The target was the SCP2 sterol-binding domain-containing protein from Actinomycetota.

Target sequence: MPNPFLSDAWLDDAQKLGEEAPTPTGAAADLVLNIKIQDAPDGPKELNMQAGKFGRGLVDSAPTTVTIPYDVAKAMFIDGNPQAAMQAFMAGQIKVEGDMTKLMAMQSAGGPTPEQAAFQQKLKDITA

Starting binder: SKELMEEYLRDYREMKSLVEEFVKENAKKDPEKAKKAIALEEIYPEIRYPILQLKEIKERRERN

The predicted pose of the binder on its target:
């Protein structure tokens, strides 16, 4: 998909494609997160994530807000580069604010669980 | 897919290792920043995995 990360077109596609994604179970089903992206090419972005799906705007129900520069977010989430994430965090470029209790509890419980069975069943269901 | 899940787990294991080293070295000196690193360890995969799912759905559509 040639749309720039977090452009209006990218977000439209992400929301449409997200309608096909399975609903998460466990701790991820209850996660609400606000995301602020600094220095995007078309201006700053404010997003939320609820149950693994992106939405536009910040929501009052989110206990936690993460703020990330655009290039760092692209390296972390598009390129899959945890080293860049940690370097930016140590440099003070990533801010985590608010109540982190739920996130820390999720991490202690062994982290996210894959929804592989639901996803694999969806692929089988659309295969003739 | 298995490839998607393997990529996700590799990235998550690397992030986990990096945060563990940071916390080990910094928890007593800067407990609040160590706490934020632990939160970041969970934030990363919770955003990364849905993006990988979108990539796979998009690629499936382009094959058909």
């Amino acid at each position: 998909m040639p749309n720039p990360f977090l452009s209006d077109a990218w977000l439209d596609d992400a929301q449409k494609l997200g309608e096909e994604a399975p609903t998460p179970t466990g701790a991820a089903a209850d996660l609400v997160l606000n995301i602020k992206i600094q220095d995007a090419p078309d201006g700053p972005k404010e997003l939320n994530m609820q149950a693994g799906k992106f939405g536009r705007g910040l929501v009052d129900s989110a206990p936690t807000t993460v703020t990330i520069p655009y290039d760092v977010a692209k390296a972390m989430f598009i390129d899959g580069n945890p080293q860049a994430a940690m370097q930016a965090f140590m440099a003070g470029q990533i801010k985590v604010e608010g109540d982190m209790t739920k996130l820390m509890a999720m991490q202690s419980a062994g982290g996210p669980t894959p929804e592989q069975a639901a996803f694999q069943q969806k692929l089988k269901d659309i295969t003739a | 897919s298995k490839e998607l899940m393997e990529e996700y787990l590799r990235d998550y294991r690397e992030m986990k290792s990096l945060v563990e080293e940071f916390v080990k070295e910094n928890a007593k000196k800067d407990p609040e920043k160590a706490k934020k690193a632990i939160a970041l360890e969970e934030i990363y995969p919770e955003i990364r995995y849905p993006i990988l799912q979108l990539k796979e759905i998009k690629e499936r559509r382009e094959r058909n």

All structures and binding effects described here were predicted, and none was measured.

The first variant combined F22H, K36H and I57M. The binder's Phe22 had rested on target Phe89 and Met90, Lys36 on target Phe89, Val96 and Met100, and Ile57 on target Leu17 and Glu20. Predicted affinity decreased sharply. No reliable pose emerged, but two polar histidines may have suited the greasy surface around target Phe89 poorly.

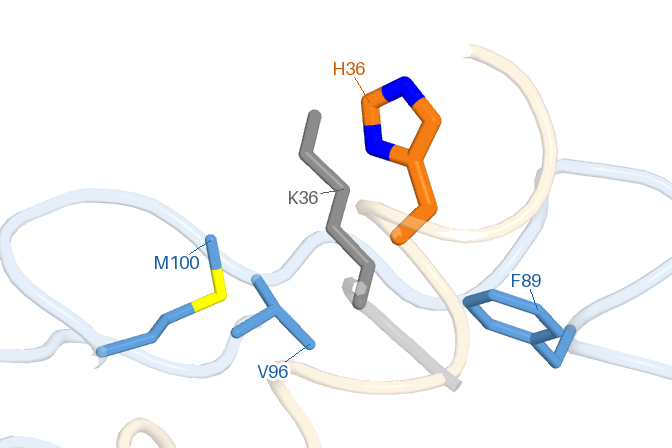
K36H, overlaid on the earlier pose, with the old side chain gray, the new one orange, and target Phe89, Val96 and Met100 blue. Only one of the repeated predictions is pictured each time, with dashes for its possible hydrogen bonds; only those that persist from model to model count as bonds in the text.

K16I and I38V changed a lysine that grazed target Gln107 and an isoleucine lying against target Met104 and Gln107. There was a large decrease in predicted affinity. The binder could not be placed with confidence, leaving no contacts to explain why.

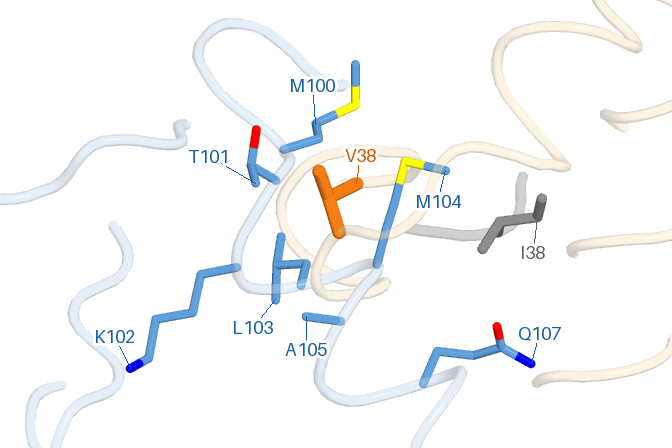
I38V, overlaid on the earlier pose, near target Met104 and Gln107.

Next came V19T and A37L, where valine had touched target Met86 and alanine target Phe89. Predicted affinity decreased. The leucine reached both target residues, while the threonine only brushed Met86. Either crowding or a hydroxyl beside a nonpolar surface could have been responsible.

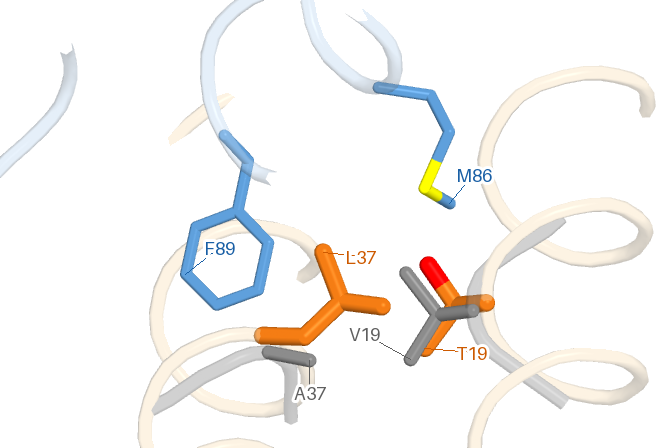
A37L and V19T beside target Met86 and Phe89.

K33F was paired with I51F. Binder Lys33 had lain on target Phe89 and hydrogen-bonded to the Met90 backbone, while Ile51 sat against target Phe54, Phe77 and Ile78. Predicted affinity decreased steeply. The pose shifted, with binder Phe33 still on its patch but Phe51 now meeting target Gly18, Gly52, Lys53, Phe54 and Phe119. The ring probably did not fit the isoleucine's space.

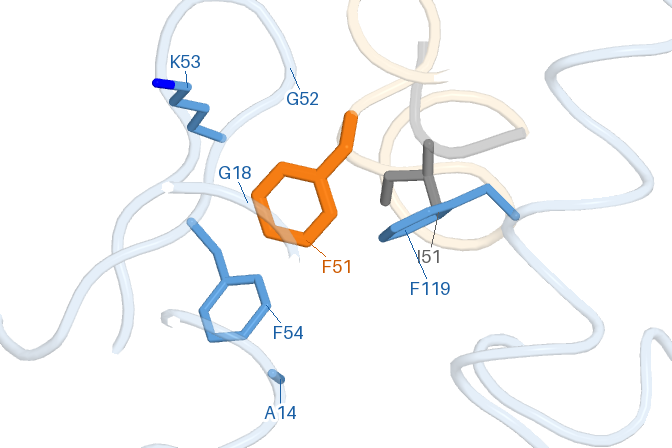
I51F among target Gly18, Gly52, Lys53, Phe54 and Phe119, with the old binder overlaid on the new pose.

Y12R and E46Q replaced a tyrosine on target Pro112 and a glutamate on target Leu31. Predicted affinity increased, making this the running best. The arginine skimmed target Gln116, and the glutamine stayed on Leu31. Removing a charge beside that leucine may have helped, though neither edit was tested alone.

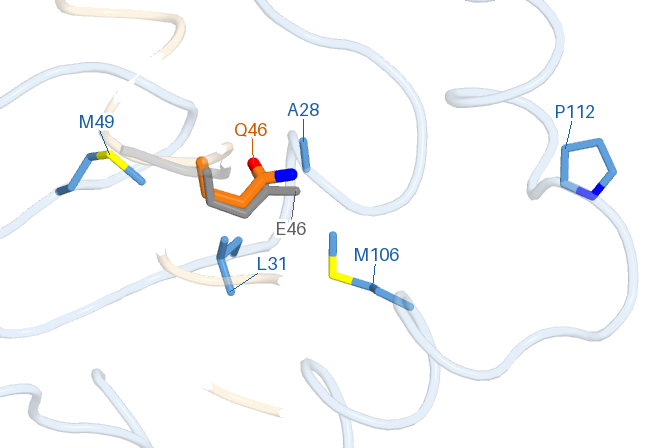
E46Q with target Leu31 and nearby Ala28, Met49 and Met106.

Onto that design went K35R, P45N and K58R. Binder Lys35 had touched target Met104, Lys58 had touched target Leu17, and Pro45 had no steady partner. Predicted affinity increased, and all three edits were carried forward. Binder Arg58 kept the leucine contact and formed a salt bridge with target Asp13, whereas Arg35 and Asn45 made only glancing contacts. The bridge was a plausible contributor, but its share could not be isolated.

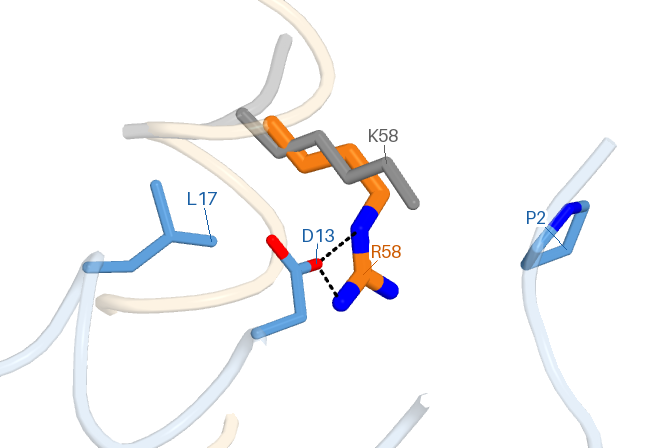
K58R with target Pro2, Asp13 and Leu17.

K33M and A37I altered two residues on target Phe89, the lysine also bonding to the target's Met90 backbone. The pair decreased predicted affinity. Methionine could not keep that hydrogen bond, and isoleucine added contact with target Met86. As with A37L, a larger residue may have crowded a space suited to alanine.

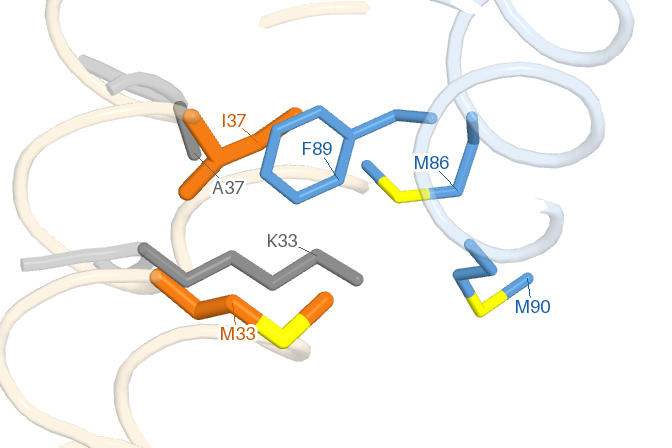
A37I and K33M against target Met86, Phe89 and Met90.

I38V and I43V each removed one carbon. Binder Ile38 had lain on target Met104 and Gln107, and Ile43 among target Leu33, Val66, Val96 and Leu103. A decrease in predicted affinity followed. Binder Val38 kept its partners, but Val43 no longer reached either target valine, suggesting an underfilled pocket.

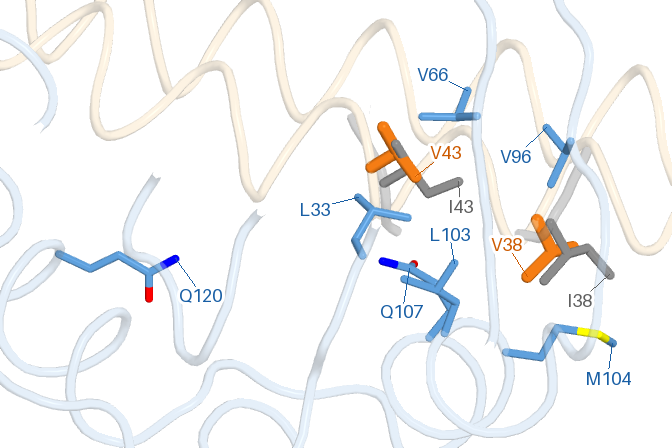
I43V and I38V with target Leu33, Val66, Val96, Leu103, Met104 and Gln107.

K24I changed a lysine without a steady partner, and K33F the one contacting target Phe89 and Met90. Predicted affinity was essentially unchanged, so the running best stood. Binder Ile24 stayed free, and Phe33 lay on target Phe89 without the old hydrogen bond. This tolerance pointed to I51F as the likelier problem in the earlier pairing.

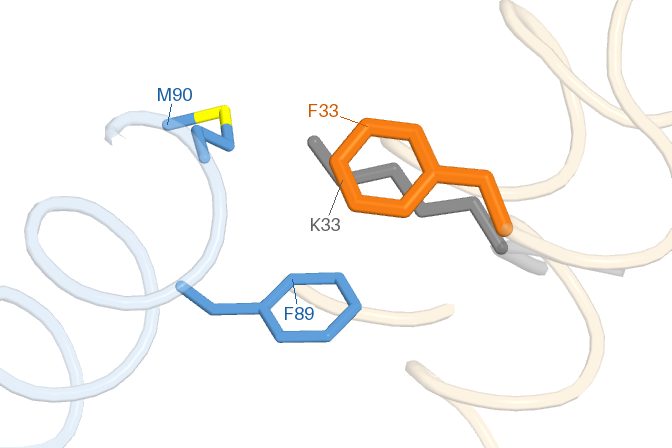
K33F beside target Phe89 and Met90.

Before K36E and L54W, the lysine had stretched over target Phe89, Val96 and Met100, and the leucine had met target Ala14 and Leu17. Predicted affinity decreased. Both replacements kept those partners, and the tryptophan added target Gly18 and Phe54, but binder Ile47 and Pro50 lost contacts. The indole may have displaced the helix, or the carboxylate may have been costly in nonpolar surroundings.

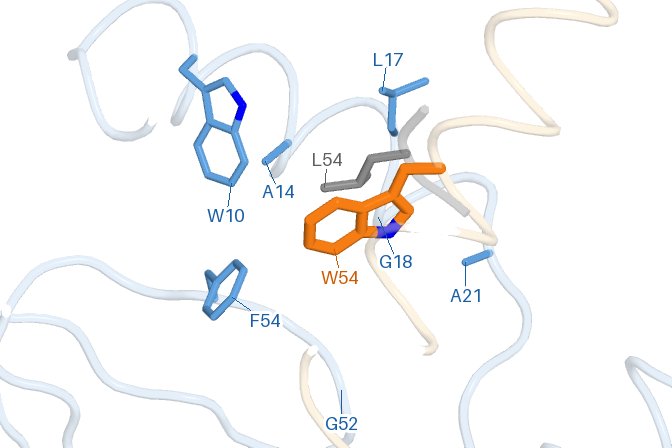
L54W among target Ala14, Leu17, Gly18 and Phe54.

R35K, E42I and R48S came together. Binder Arg35 had grazed target Met100 and Met104, Glu42 had lain on target Leu103, Met106 and Gln107, and Arg48 had hydrogen-bonded to the backbone of target Phe77 and Ile78. Predicted affinity decreased for this variant. Although the isoleucine added target Met104, the lysine remained marginal and the serine scarcely reached Phe77. Losing arginine's backbone bonds was a likely cost.

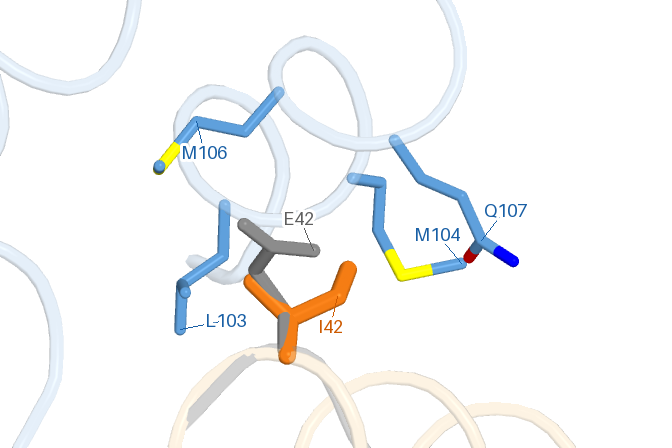
E42I against target Leu103, Met104, Met106 and Gln107.

D11P and E41Q removed acids that touched target Gly80 and Gln107, respectively. Predicted affinity held about level, and neither edit was kept. Both contacts survived, and the proline also met target Pro82, so neither charge appeared essential.

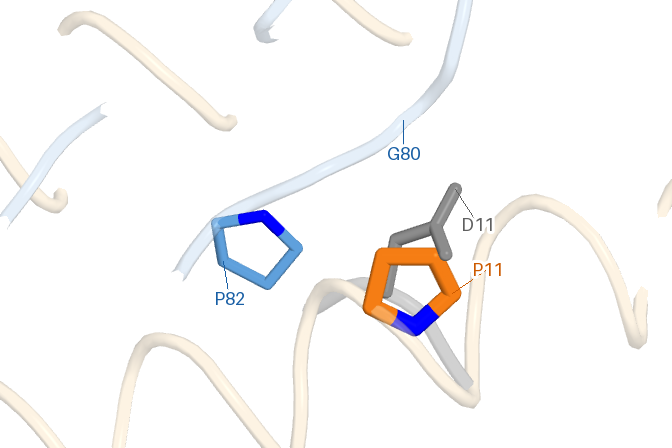
D11P beside target Gly80 and Pro82.

K16Y and L40S replaced a lysine with no lasting contact and a leucine seated on target Phe89 and Ile94. Predicted affinity decreased greatly. There was no trustworthy pose to inspect. Serine probably removed a hydrophobic anchor, although both variants that replaced binder Lys16 fared badly, so that edit could not be excused.

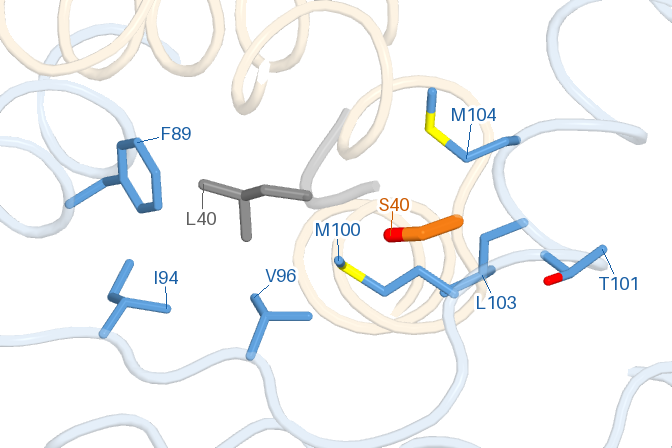
L40S, overlaid on the earlier pose, near target Phe89 and Ile94.

The next edits were I47F and R58Y. The isoleucine had nestled among target Leu33, Ile35, Met49, Phe54 and Phe77, and the arginine had contacted target Asp13 and Leu17. Together they decreased predicted affinity. The phenylalanine lost target Leu33, while the tyrosine gave up the salt bridge and lay on target Pro2. Either poorer pocket fit or the missing charge could explain it.

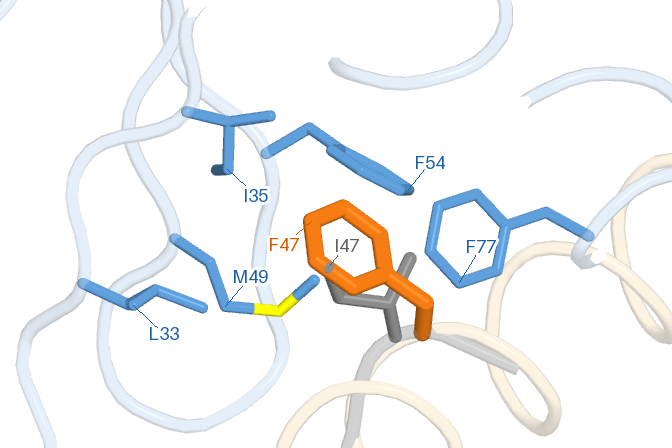
I47F among target Leu33, Ile35, Met49, Phe54 and Phe77.

F22I and I38Y exchanged a ring on target Met86, Phe89 and Met90 and an isoleucine on target Met104 and Gln107. Predicted affinity decreased. Binder Ile22 retained its neighbours, perhaps covering them less fully, and Tyr38 lost target Met104. Thinner hydrophobic packing at either site may have mattered.

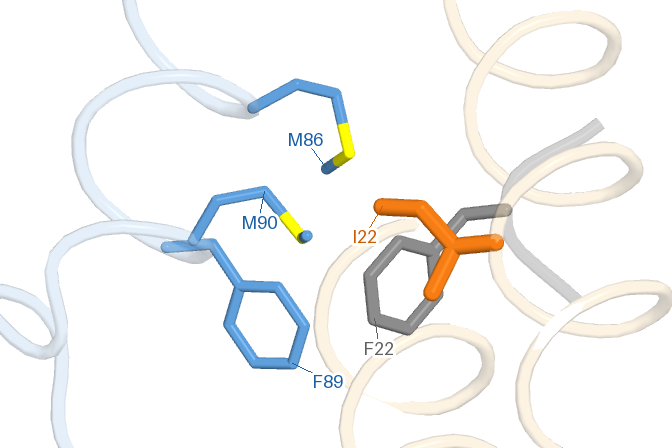
F22I against target Met86, Phe89 and Met90.

Of the residues changed by E14D, K24N and P31I, only the glutamate had a steady partner, target Pro82. The result was a decrease in predicted affinity. Aspartate kept that contact, so the local picture explained little, although binder Arg58 lost its distant salt bridge to target Asp13.

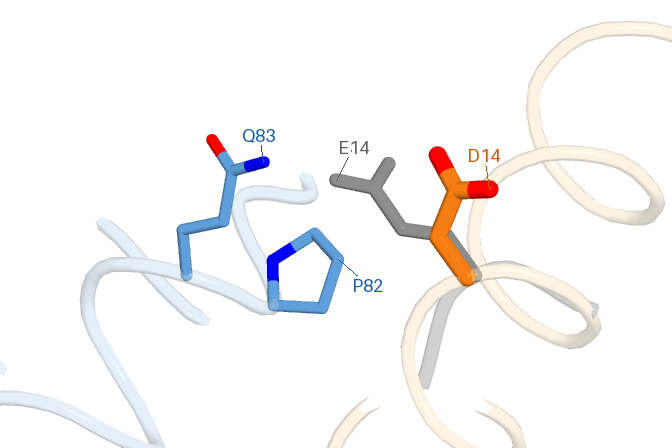
E14D beside target Pro82 and Gln83.

K36F and P50Y replaced the lysine over target Phe89, Val96 and Met100 and a proline touching target Gly52. Predicted affinity increased, and this became the running best. Binder Phe36 lay on target Phe89 and Met100, Tyr50 spread across target Met49, Lys53 and Phe54, and Tyr44 gained hydrogen bonds to the backbone of target Met76 and Asn81. The rings probably buried more nonpolar surface, and removing proline may have relaxed the helix, but the two edits were never separated.

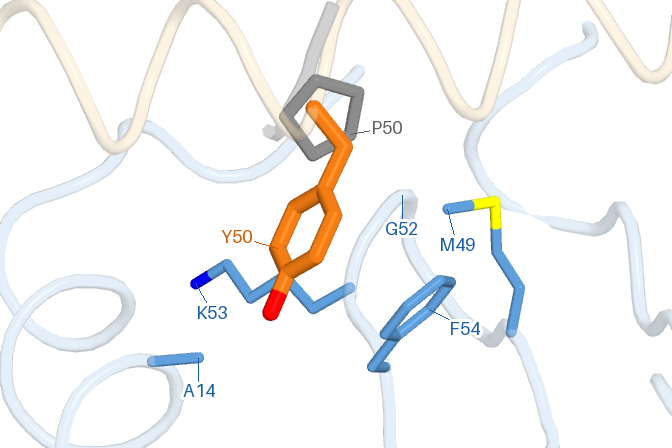
P50Y with target Met49, Gly52, Lys53 and Phe54.

D11M and R35K changed an aspartate on target Gly80 and an arginine on target Met104. Predicted affinity decreased. Both contacts persisted, and the methionine added target Pro82. The cost may have been indirect: binder Tyr44 traded its two backbone partners for target Gly80, and binder Met5 left target Phe119.

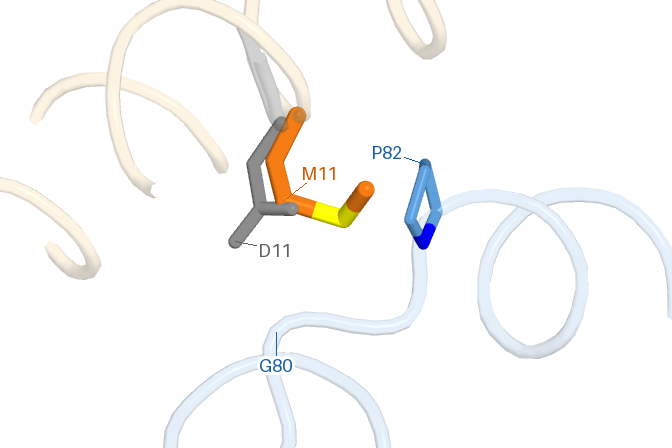
D11M beside target Gly80 and Pro82.

The best design overall carried Y12R, K35R, K36F, P45N, E46Q, P50Y and K58R, with a confidently modelled interface and a large increase in predicted affinity over the start.

Final binder: SKELMEEYLRDRREMKSLVEEFVKENAKKDPEKARFAIALEEIYNQIRYYILQLKEIRERRERN

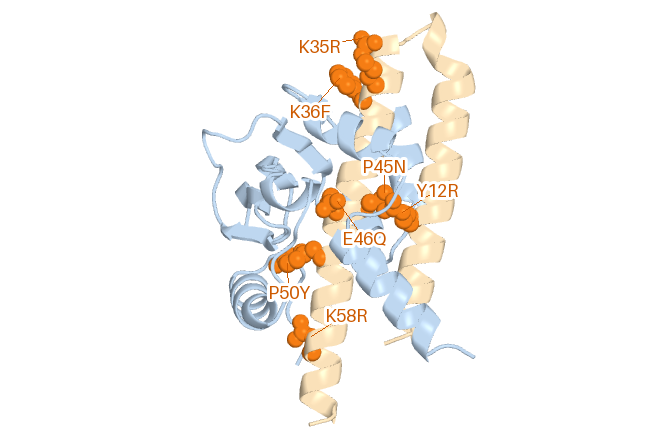
The final complex, with the target pale blue, the binder pale orange and side chains that differ from the start as orange spheres.

Against this target, the predictions favored a second helix with closely fitted aliphatic residues: binder Leu40 on target Phe89 and Ile94, Ile43 reaching target Val66 and Val96, and Ile47 and Ile51 around target Phe77. They favored aromatics around that core, with binder Phe22 and Phe36 on target Phe89, a small Ala37 alongside, and binder Tyr50 over target Met49 and Phe54. The preferred polar residues were binder Tyr44 and Arg48 bonding to target backbone, Arg58 pairing with target Asp13, and a neutral Gln46 beside target Leu31.

Because edits always came in groups, the cautions remain inferences. The predictions argued against shrinking binder positions 40, 43 or 48, enlarging 37, 47, 51 or 54, replacing Lys16 or Ile38, and putting histidine, serine or an acid against target Phe89. Touching more of the target was not enough, as several bulkier residues gained neighbours while contacts elsewhere were lost.